Researcher: The target is the DUF7693 domain-containing protein from Pseudomonas: MTRESLSSREVCQILRDLALGTRSIQRISRQASPGIDAGQIRVEVDGWVLNLCQDQGTLTRCESCIAADGRSATFADWHRYGTDPVELLSTWERAQVEGLLADPQSVEARAI
The starting binder is a nanobody: EVQLVESGGGLVQAGGSLRLSCVASGIDVNRFNGAWYRQPPGNERDWVATIGARVIVYADSVKGRFTVSRDNAKNTLYLQMNSLEPEDTATYYCWDLWDEIWGQGTLVTVSS

In silico complex, binder last:
């Protein structure tokens, strides 16, 4: 481990930026695939990739994240020493993110 | 399935330049977001650079010497390496941010 750990506060800030609309989701996948378990939603935000866990529309935790600068961490890393990024969100912020994850038009537009 | 193939590695004198390529196949979009990592002999894999949807980020050790770019029409990422130093000797790997897939690597050896 030659790099600083990716903190839950840093990942939480990405989610807060989504809630405030200062960043947008560029790519989203809701289907299981290699690296994405059932019940996980993967999002790309400005070079960050987050795997988020959802239960019936409720965002429960951040399973893993790779930051734009190559640092990474998992729920196990954060939970051992603190709180995962989703638990750091306010109720309002979490509801905003949940709305974005459910809205098919929240993803940044692409050429057809 | 997504596959990544790196090329362009070789032996180069210190101060020289090389351009690495990473060609992706099986990608489902017109935008290849990825990262370059390198593994020096006997060491862990280190992050080099990331090119995302809106951001390009470099490790401090390569800023000003390395440039990452993308050709979406060819599903290819490039790493232009200038002013090479012996410590840049490593196997260079391409990483697909979204699919979380590694290439097989290309060896770069920088002689003094």
């Amino acid at each position: 481990m030659t790099r600083e750990s990716l903190s839950s506060r840093e990942v939480c800030q990405i989610l807060r930026d989504l809630a405030l609309g200062t960043r947008s989701i560029q790519r989203i996948s809701r289907q299981a695939s290699p690296g994405i378990d059932a019940g996980q939603i993967r999002v790309e935000v400005d070079g960050w990739v987050l795997n988020l866990c959802q239960d019936q529309g409720t965002l429960t935790r951040c399973e893993s994240c790779i930051a734009a600068d190559g640092r990474s961490a998992t729920f196990a890393d954060w939970h051992r020493y603190g709180t995962d990024p989703v638990e750091l969100l306010s109720t309002w912020e979490r509801a905003q993110v949940e709305g974005l994850l459910a809205d098919p038009q929240s993803v940044e537009a692409r050429a057809i | 399935e997504v596959q990544l193939v790196e090329s362009g590695g070789g032996l180069v004198q210190a101060g020289g330049s090389l351009r690495l390529s990473c060609v992706a196949s099986g990608i489902d979009v017109n935008r290849f977001n990825g990262a370059w990592y390198r593994q020096p002999p006997g060491n862990e894999r280190d992050w080099v650079a990331t090119i995302g949807a809106r951001v390009i980020v470099y490790a401090d050790s390569v800023k000003g010497r390395f440039t990452v770019s993308r050709d979406n029409a060819k599903n290819t990422l490039y790493l232009q390496m200038n002013s090479l130093e012996p410590e840049d000797t490593a196997t260079y790997y391409c990483w697909d941010l979204w699919d979380e897939i590694w290439g097989q690597g290309t060896l770069v050896t920088v002689s003094s």
Everything we discuss here, structures and outcomes alike, comes from a structure prediction model; no assay has measured any of it. Trial 1 is G52→S, in CDR2, counting residues sequentially along the chain. How does this edit look for binding?

Modeller: Promising: binding is predicted to improve. In the starting binder, G52 has no side chain to offer and only grazes the target's E44 and G47. S52 makes a side-chain hydrogen bond to the backbone of the target's G47, a loop residue. A small polar group probably suits this exposed stretch of backbone. Away from the edit, the binder's R70 also gains a hydrogen bond to the backbone of the target's I112. S52 is carried forward into the parent sequence.

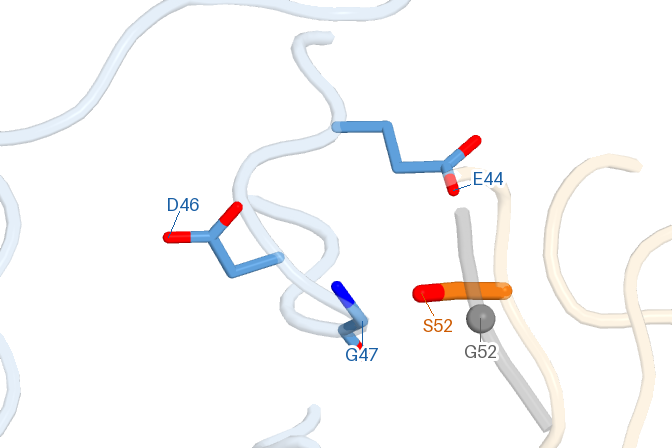
Close-up of G52→S, with the old side chain in gray, the new one in orange and the target's E44, D46 and G47 in blue. The close-ups each come from a single predicted structure, whose polar contacts are dashed; a bond that most other predictions lack is treated as absent in the text.

Researcher: Trial 2 pairs a CDR2 edit with a CDR3 edit: V55→I/E100→G. Would swapping the parent sequence for this variant improve our hit against the target?

Modeller: No, it's a setback, and a large one by prediction. In the parent sequence, V55 rests against the target's D46, while E100 forms a salt bridge with the target's R42. In the variant, the model can't settle on a reliable placement for the complex, so there are no new contacts to read. Glycine removes the negative charge that pairs with R42, which may well matter. Still, the two edits came together, so neither can be given the blame. The parent sequence stays.

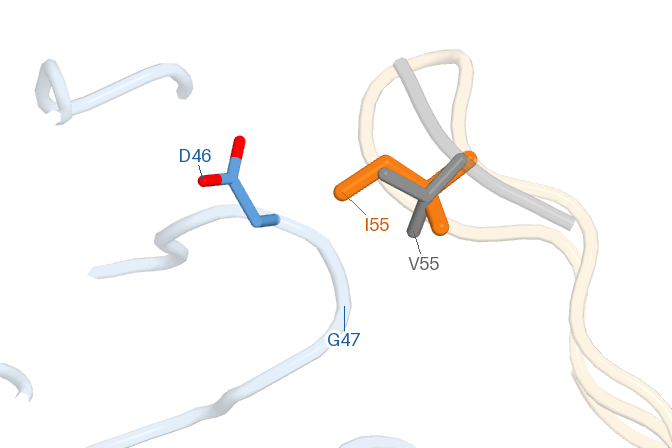
Close-up of V55→I, laid onto the earlier design's pose, beside the target's D46 and G47.

Researcher: Trial 3 is V57→A, toward the end of CDR2. Is binding impaired by this edit?

Modeller: Yes, impaired, according to the model, though not drastically. V57 makes only a light contact with the target's A68, and the smaller A57 makes no lasting one. Two contacts elsewhere go as well: the binder's A53 against the target's Q26, and R70's hydrogen bond to the backbone of I112. The likely reason is lost size, since alanine has less nonpolar surface to offer. V57 is kept.

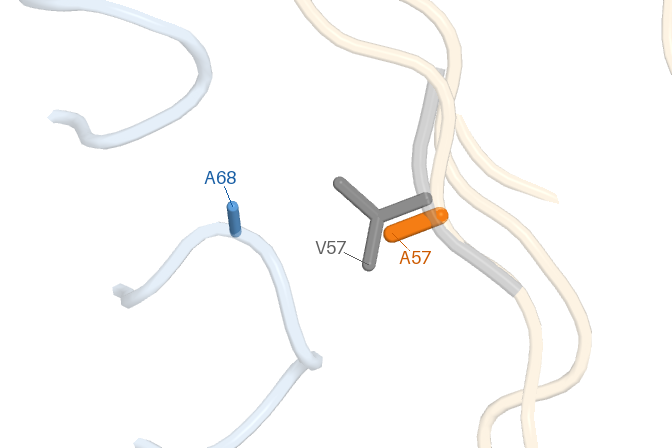
Close-up of V57→A, with the target's A68.

Researcher: Trial 4 changes two neighbors in CDR2: R54→A/V55→L. Is binding to the target preserved in this variant?

Modeller: No, it's predicted to be greatly reduced. R54 is busy in the parent sequence: it forms a salt bridge with the target's E108, hydrogen-bonds to S24 and lies against Q26. V55 sits next to it, against D46. With both changed, the predicted complex loses its definition. Alanine has neither the charge nor the reach to replace arginine's contacts, which is a plausible cause, but this trial can't separate that loss from the effect of leucine at 55. Neither edit is carried forward.

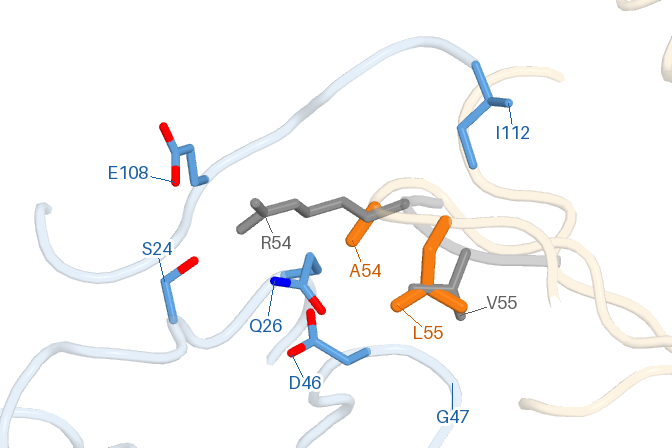
Close-up of R54→A/V55→L, among the target's S24, Q26, D46, G47, E108 and I112.

Researcher: Trial 5 is W98→F, in CDR3. Is its effect on affinity positive, negative, or null?

Modeller: Negative, and strongly so, in the model's estimate. W98 covers a broad patch of the target's strands, touching R27, I28, S29, R42, V43 and E44, and its own backbone hydrogen-bonds to R42. With F98, none of this can be read with confidence. Phenylalanine is still aromatic but smaller, so it probably fills the patch less well. W98 stays in the parent sequence.

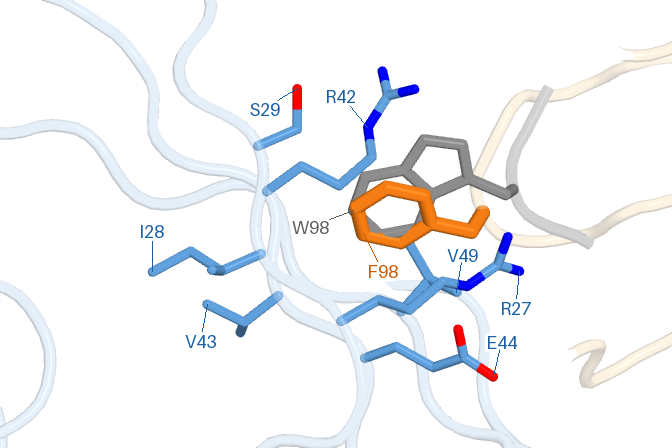
Close-up of W98→F, with the target's R27, I28, S29, R42, V43, E44 and V49.

Researcher: Trial 6 returns to CDR2 with a single edit, R54→Y. I'd welcome your opinion on whether it pushes the affinity of the binder up or down.

Modeller: Down, and a long way, by prediction. This time position 54 changes alone, so the result belongs to it. Arginine's salt bridge with the target's E108 and its hydrogen bond to S24 are no longer seen in any dependable pose. Tyrosine is large and can hydrogen-bond, but it carries no positive charge to pair with an acidic residue, and that is the likeliest reason. R54 remains.

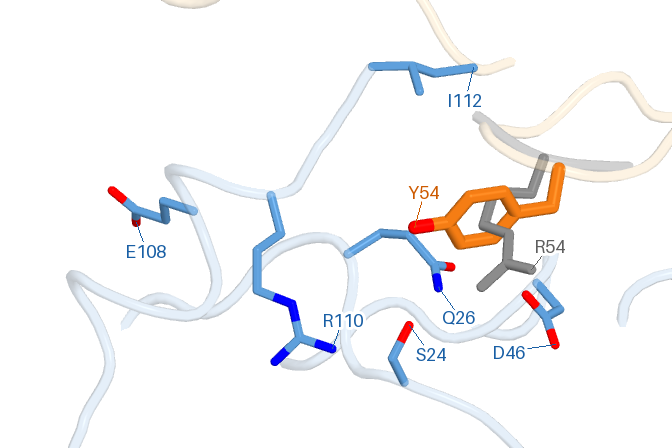
Close-up of R54→Y, with the target's S24, Q26, D46, E108, R110 and I112.

Researcher: Trial 7 is W98→Y, back in CDR3. How does this edit look for binding?

Modeller: Poor; binding is predicted to deteriorate badly. W98 has the same broad strand contacts to lose as before, from R27 through E44, plus its backbone hydrogen bond to R42. Y98 leaves the model without a trustworthy arrangement. Tyrosine adds a hydroxyl group that phenylalanine lacks, yet its ring is also smaller than tryptophan's, so size again looks like the issue. The parent sequence is unchanged.

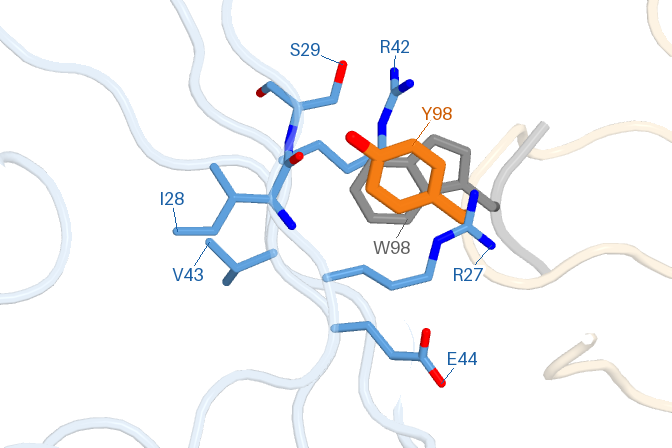
Close-up of W98→Y, with the target's R27, I28, S29, R42, V43 and E44.

Researcher: Trial 8 combines two CDR2 edits, S52→M/R54→Y. Would swapping the parent sequence for this variant improve our hit against the target?

Modeller: No, a severe setback is predicted. S52 gives up its side-chain hydrogen bond to the backbone of the target's G47, which methionine can't replace. R54 gives up its charge pairing with E108. The resulting pose is too uncertain to interpret. R54→Y already fares this badly alone, so the trial says little about M52 itself. Both original residues stay.

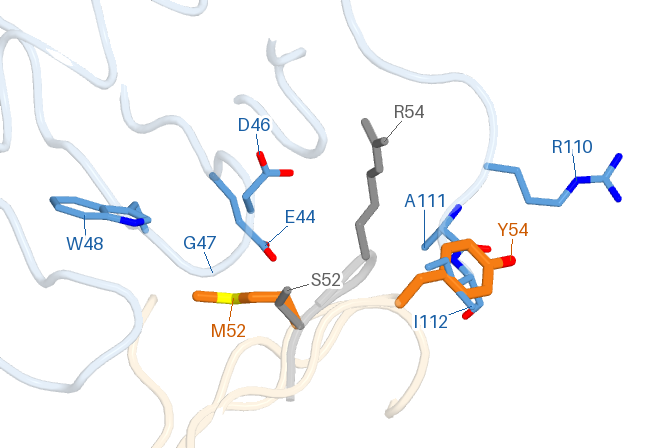
Close-up of S52→M/R54→Y, laid onto the earlier design's pose, with the target's E44, D46, G47, W48, R110, A111 and I112.

Researcher: Trial 9 is S52→D, a single edit in CDR2. Is binding impaired by it?

Modeller: Yes, it's predicted to be impaired, to a moderate degree. The binder settles in a different pose, where D52 forms a salt bridge with the target's R42 and hydrogen bonds to S33 and N51. Those look attractive on paper, but they replace the original arrangement rather than add to it. In the parent pose, position 52 lies near the target's acidic E44, so a negative charge is probably unwelcome there. S52 is retained.

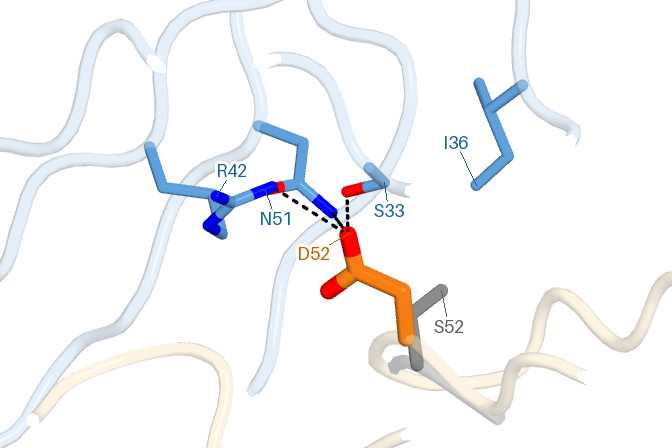
Close-up of S52→D, with the old binder laid onto the new pose, near the target's S33, I36, R42 and N51.

Researcher: Trial 10 pairs a CDR1 edit with one in CDR2: D28→P/S52→Q. Is binding to the target preserved in this variant?

Modeller: No, a steep reduction is predicted. D28 has only a slight contact with the target's R27, whereas S52 holds the backbone of G47 through its side chain. Neither replacement appears in a pose worth reading. Glutamine is polar like serine but considerably larger, and proline can stiffen a loop; either could be responsible, and the trial doesn't say which. The parent sequence carries on as it was.

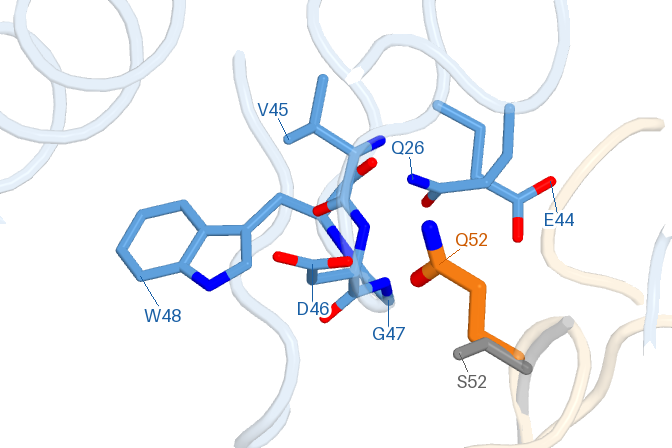
Close-up of S52→Q, laid onto the earlier design's pose, with the target's Q26, E44, V45, D46, G47 and W48.

Researcher: Trial 11 is L97→Q, in CDR3 right beside W98. Is the effect of this edit on affinity positive, negative, or null?

Modeller: Positive, the model predicts. L97 rests on the target's G47. Q97 hydrogen-bonds through its side chain to the backbone of G47 and also touches V49 and I66. The pose shifts a little, and W98 now reaches V49 too. A polar side chain probably suits the exposed backbone here better than a greasy one. Two contacts disappear, A53 with Q26 and R70 with the backbone of I112. Those same two vanish in trial 3, so losing them need not be costly. Q97 joins the parent sequence.

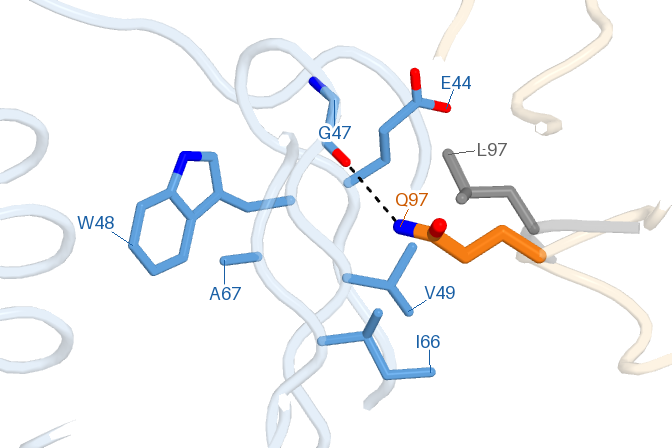
Close-up of L97→Q, with the target's E44, G47, W48, V49, I66 and A67.

Researcher: Trial 12 tests the same CDR3 position again, with Q97→I. I'd welcome your opinion on whether this edit pushes the affinity of the binder up or down.

Modeller: Down, by prediction, though short of a collapse. Q97's hydrogen bond to the backbone of the target's G47 is gone, as is its contact with I66; I97 keeps only V49. Despite nonpolar neighbors on the target, a purely nonpolar side chain seems to be the poorer match, in line with leucine's showing at this position. Q97 stays.

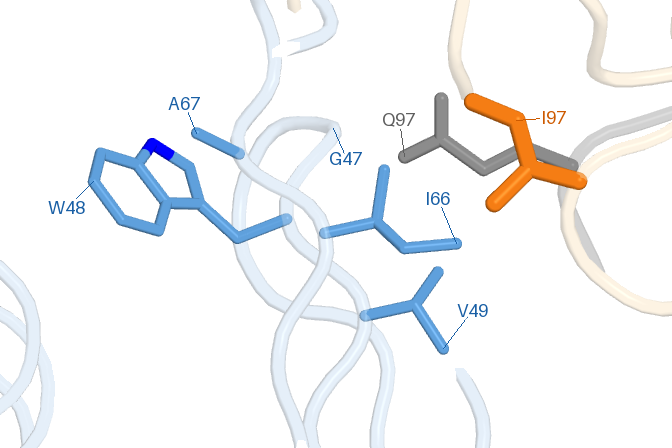
Close-up of Q97→I, with the target's G47, W48, V49, I66 and A67.

Researcher: Trial 13 joins a CDR2 edit to a CDR3 edit: A53→S/Q97→N. How does this pair look for binding?

Modeller: Promising: binding is predicted to improve. The contacts don't show why. A53 lies against the target's R110, while S53 only brushes Q26, E44 and R110. Q97 has its hydrogen bond to the backbone of G47, while N97 makes just light contact with G47, V49 and I66. On paper, the interface looks thinner. What can be said is that both new side chains are small and polar, and that the credit can't be divided between them. S53 and N97 both enter the parent sequence.

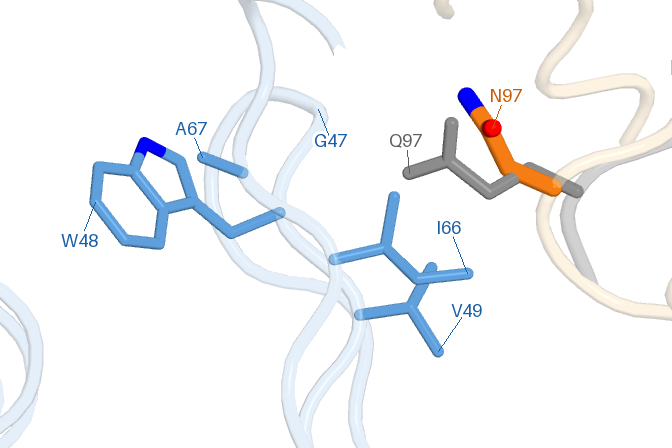
Close-up of Q97→N, with the target's G47, W48, V49, I66 and A67.

Researcher: Trial 14 repeats W98→F, now in the updated parent sequence. Would swapping the parent sequence for this variant improve our hit against the target?

Modeller: No, a large setback is predicted. Here the model does give a readable pose, and F98 keeps every contact listed for W98: R27, I28, S29, R42, V43, E44 and V49, along with the backbone hydrogen bond to R42. V57 even gains a contact with D69. So the contacts don't explain the drop. Phenylalanine's smaller ring may fill the site less completely, but that remains an inference. W98 is kept.

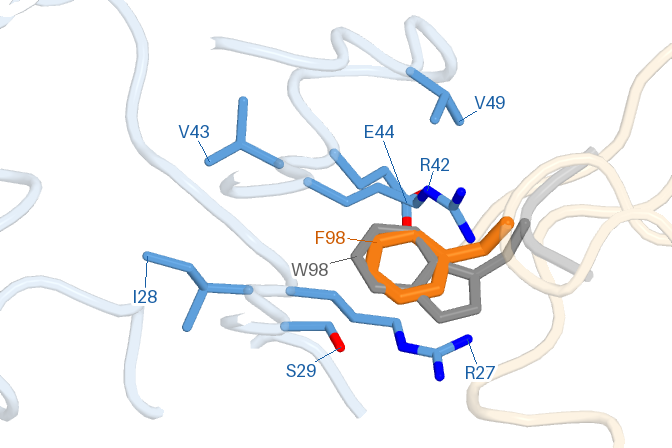
Close-up of W98→F in the updated parent sequence, with the target's R27, I28, S29, R42, V43, E44 and V49.

Researcher: Trial 15 is N33→Q, in CDR1. Is binding impaired by this edit?

Modeller: Yes, heavily impaired, the model predicts. N33 touches the target's E44 and G47, and its side chain hydrogen-bonds to the backbone of G47. Q33 has the same amide group on a longer side chain, yet the complex can no longer be placed reliably. Since the chemistry is so similar, the extra length is the probable culprit. N33 stays.

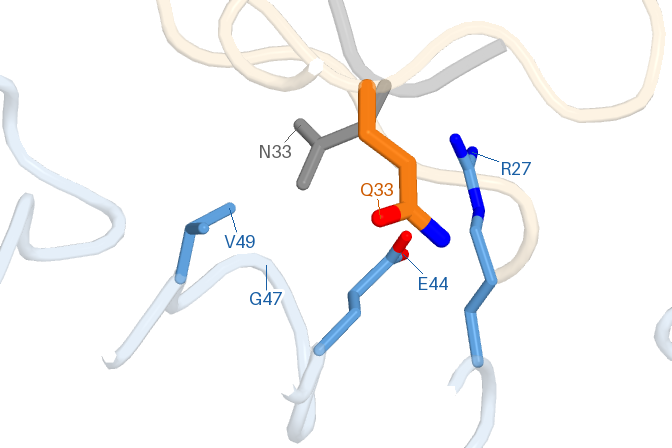
Close-up of N33→Q, laid onto the earlier design's pose, with the target's R27, E44, G47 and V49.

Researcher: Trial 16 brings back S52→D, also in the updated parent sequence. Is binding to the target preserved in this variant?

Modeller: No, it's predicted to be much reduced, a bigger drop than in trial 9. S52 now sits lightly against the target's E44, D46 and G47. With D52 the binder again moves to another pose, forming a salt bridge with R42, a hydrogen bond to N51 and a contact with I36. Placing a negative charge near E44 and D46 likely disfavors the original pose, and the new contacts don't make up for it. S52 remains.

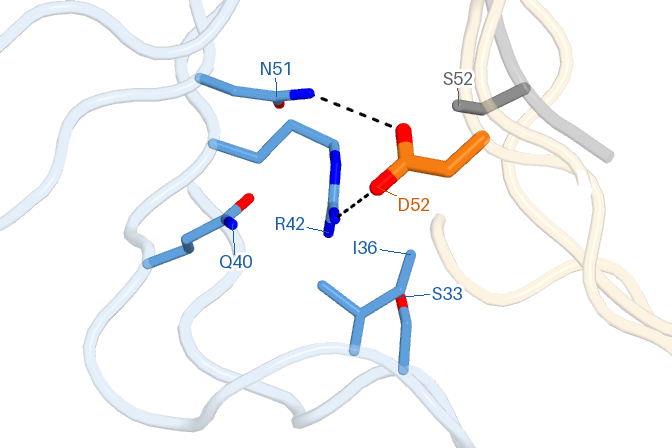
Close-up of S52→D, with the old binder laid onto the new pose, near the target's S33, I36, Q40, R42 and N51.

Researcher: Trial 17 pairs CDR1 with CDR3: N33→H/E100→T. Is the effect of this variant on affinity positive, negative, or null?

Modeller: Negative, by a wide margin, in the prediction. N33 has its hydrogen bond to the backbone of the target's G47 at stake, and E100 its salt bridge with R42. The model finds no dependable pose with H33 and T100. Threonine can't supply the negative charge that R42 pairs with, and histidine is bulkier than asparagine. Both are possible causes, and the trial doesn't separate them. Neither edit is adopted.

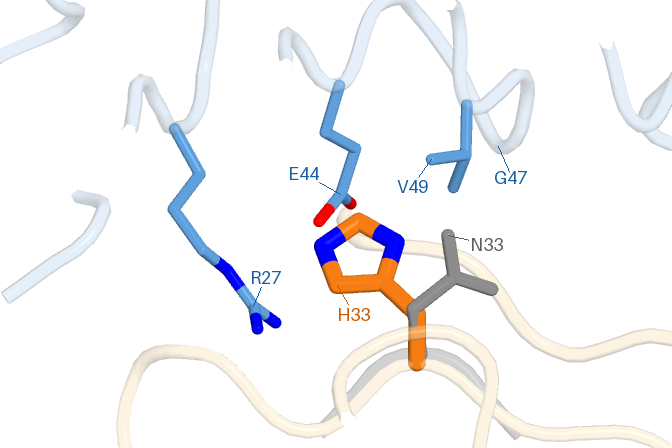
Close-up of N33→H, laid onto the earlier design's pose, with the target's R27, E44, G47 and V49.

Researcher: That was the last trial. Which sequence comes out on top?

Modeller: The one from trial 13, predicted to bind far better than the starting nanobody. It differs by G52→S, A53→S and L97→N, the last reached by way of glutamine.
The final sequence: EVQLVESGGGLVQAGGSLRLSCVASGIDVNRFNGAWYRQPPGNERDWVATISSRVIVYADSVKGRFTVSRDNAKNTLYLQMNSLEPEDTATYYCWDNWDEIWGQGTLVTVSS

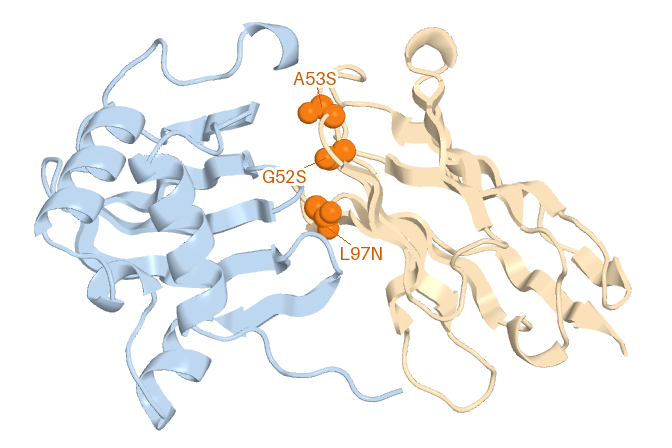
The whole final complex, with the target in pale blue, the binder in pale orange and the side chains that differ from the start as orange spheres.

Researcher: What does this target want from a binder?

Modeller: The predictions favor a tryptophan at 98, spread over the strand residues R27 to S29 and R42 to E44; both smaller aromatics fare far worse. They favor arginine at 54, facing the target's acidic D46 and E108, since tyrosine alone is enough to undo the prediction. At 33 they favor asparagine, compact and polar, over the longer glutamine.

At 52, near the backbone of G47, small and uncharged serine does better than glycine, and aspartate should be avoided. Methionine and glutamine there were tried only alongside other edits, so the case against them is weaker. At 97, polar side chains do better than leucine or isoleucine; asparagine looks best, but it arrived together with S53, whose own share is unknown. Valine at 57 is preferred to alanine.

Keeping E100 opposite R42 and V55 beside D46 seems prudent, though neither was ever changed alone. The broader lesson is that a new salt bridge is no bargain if it pulls the binder into another pose, and that a list of contacts, even an unchanged one, doesn't always foretell the predicted outcome.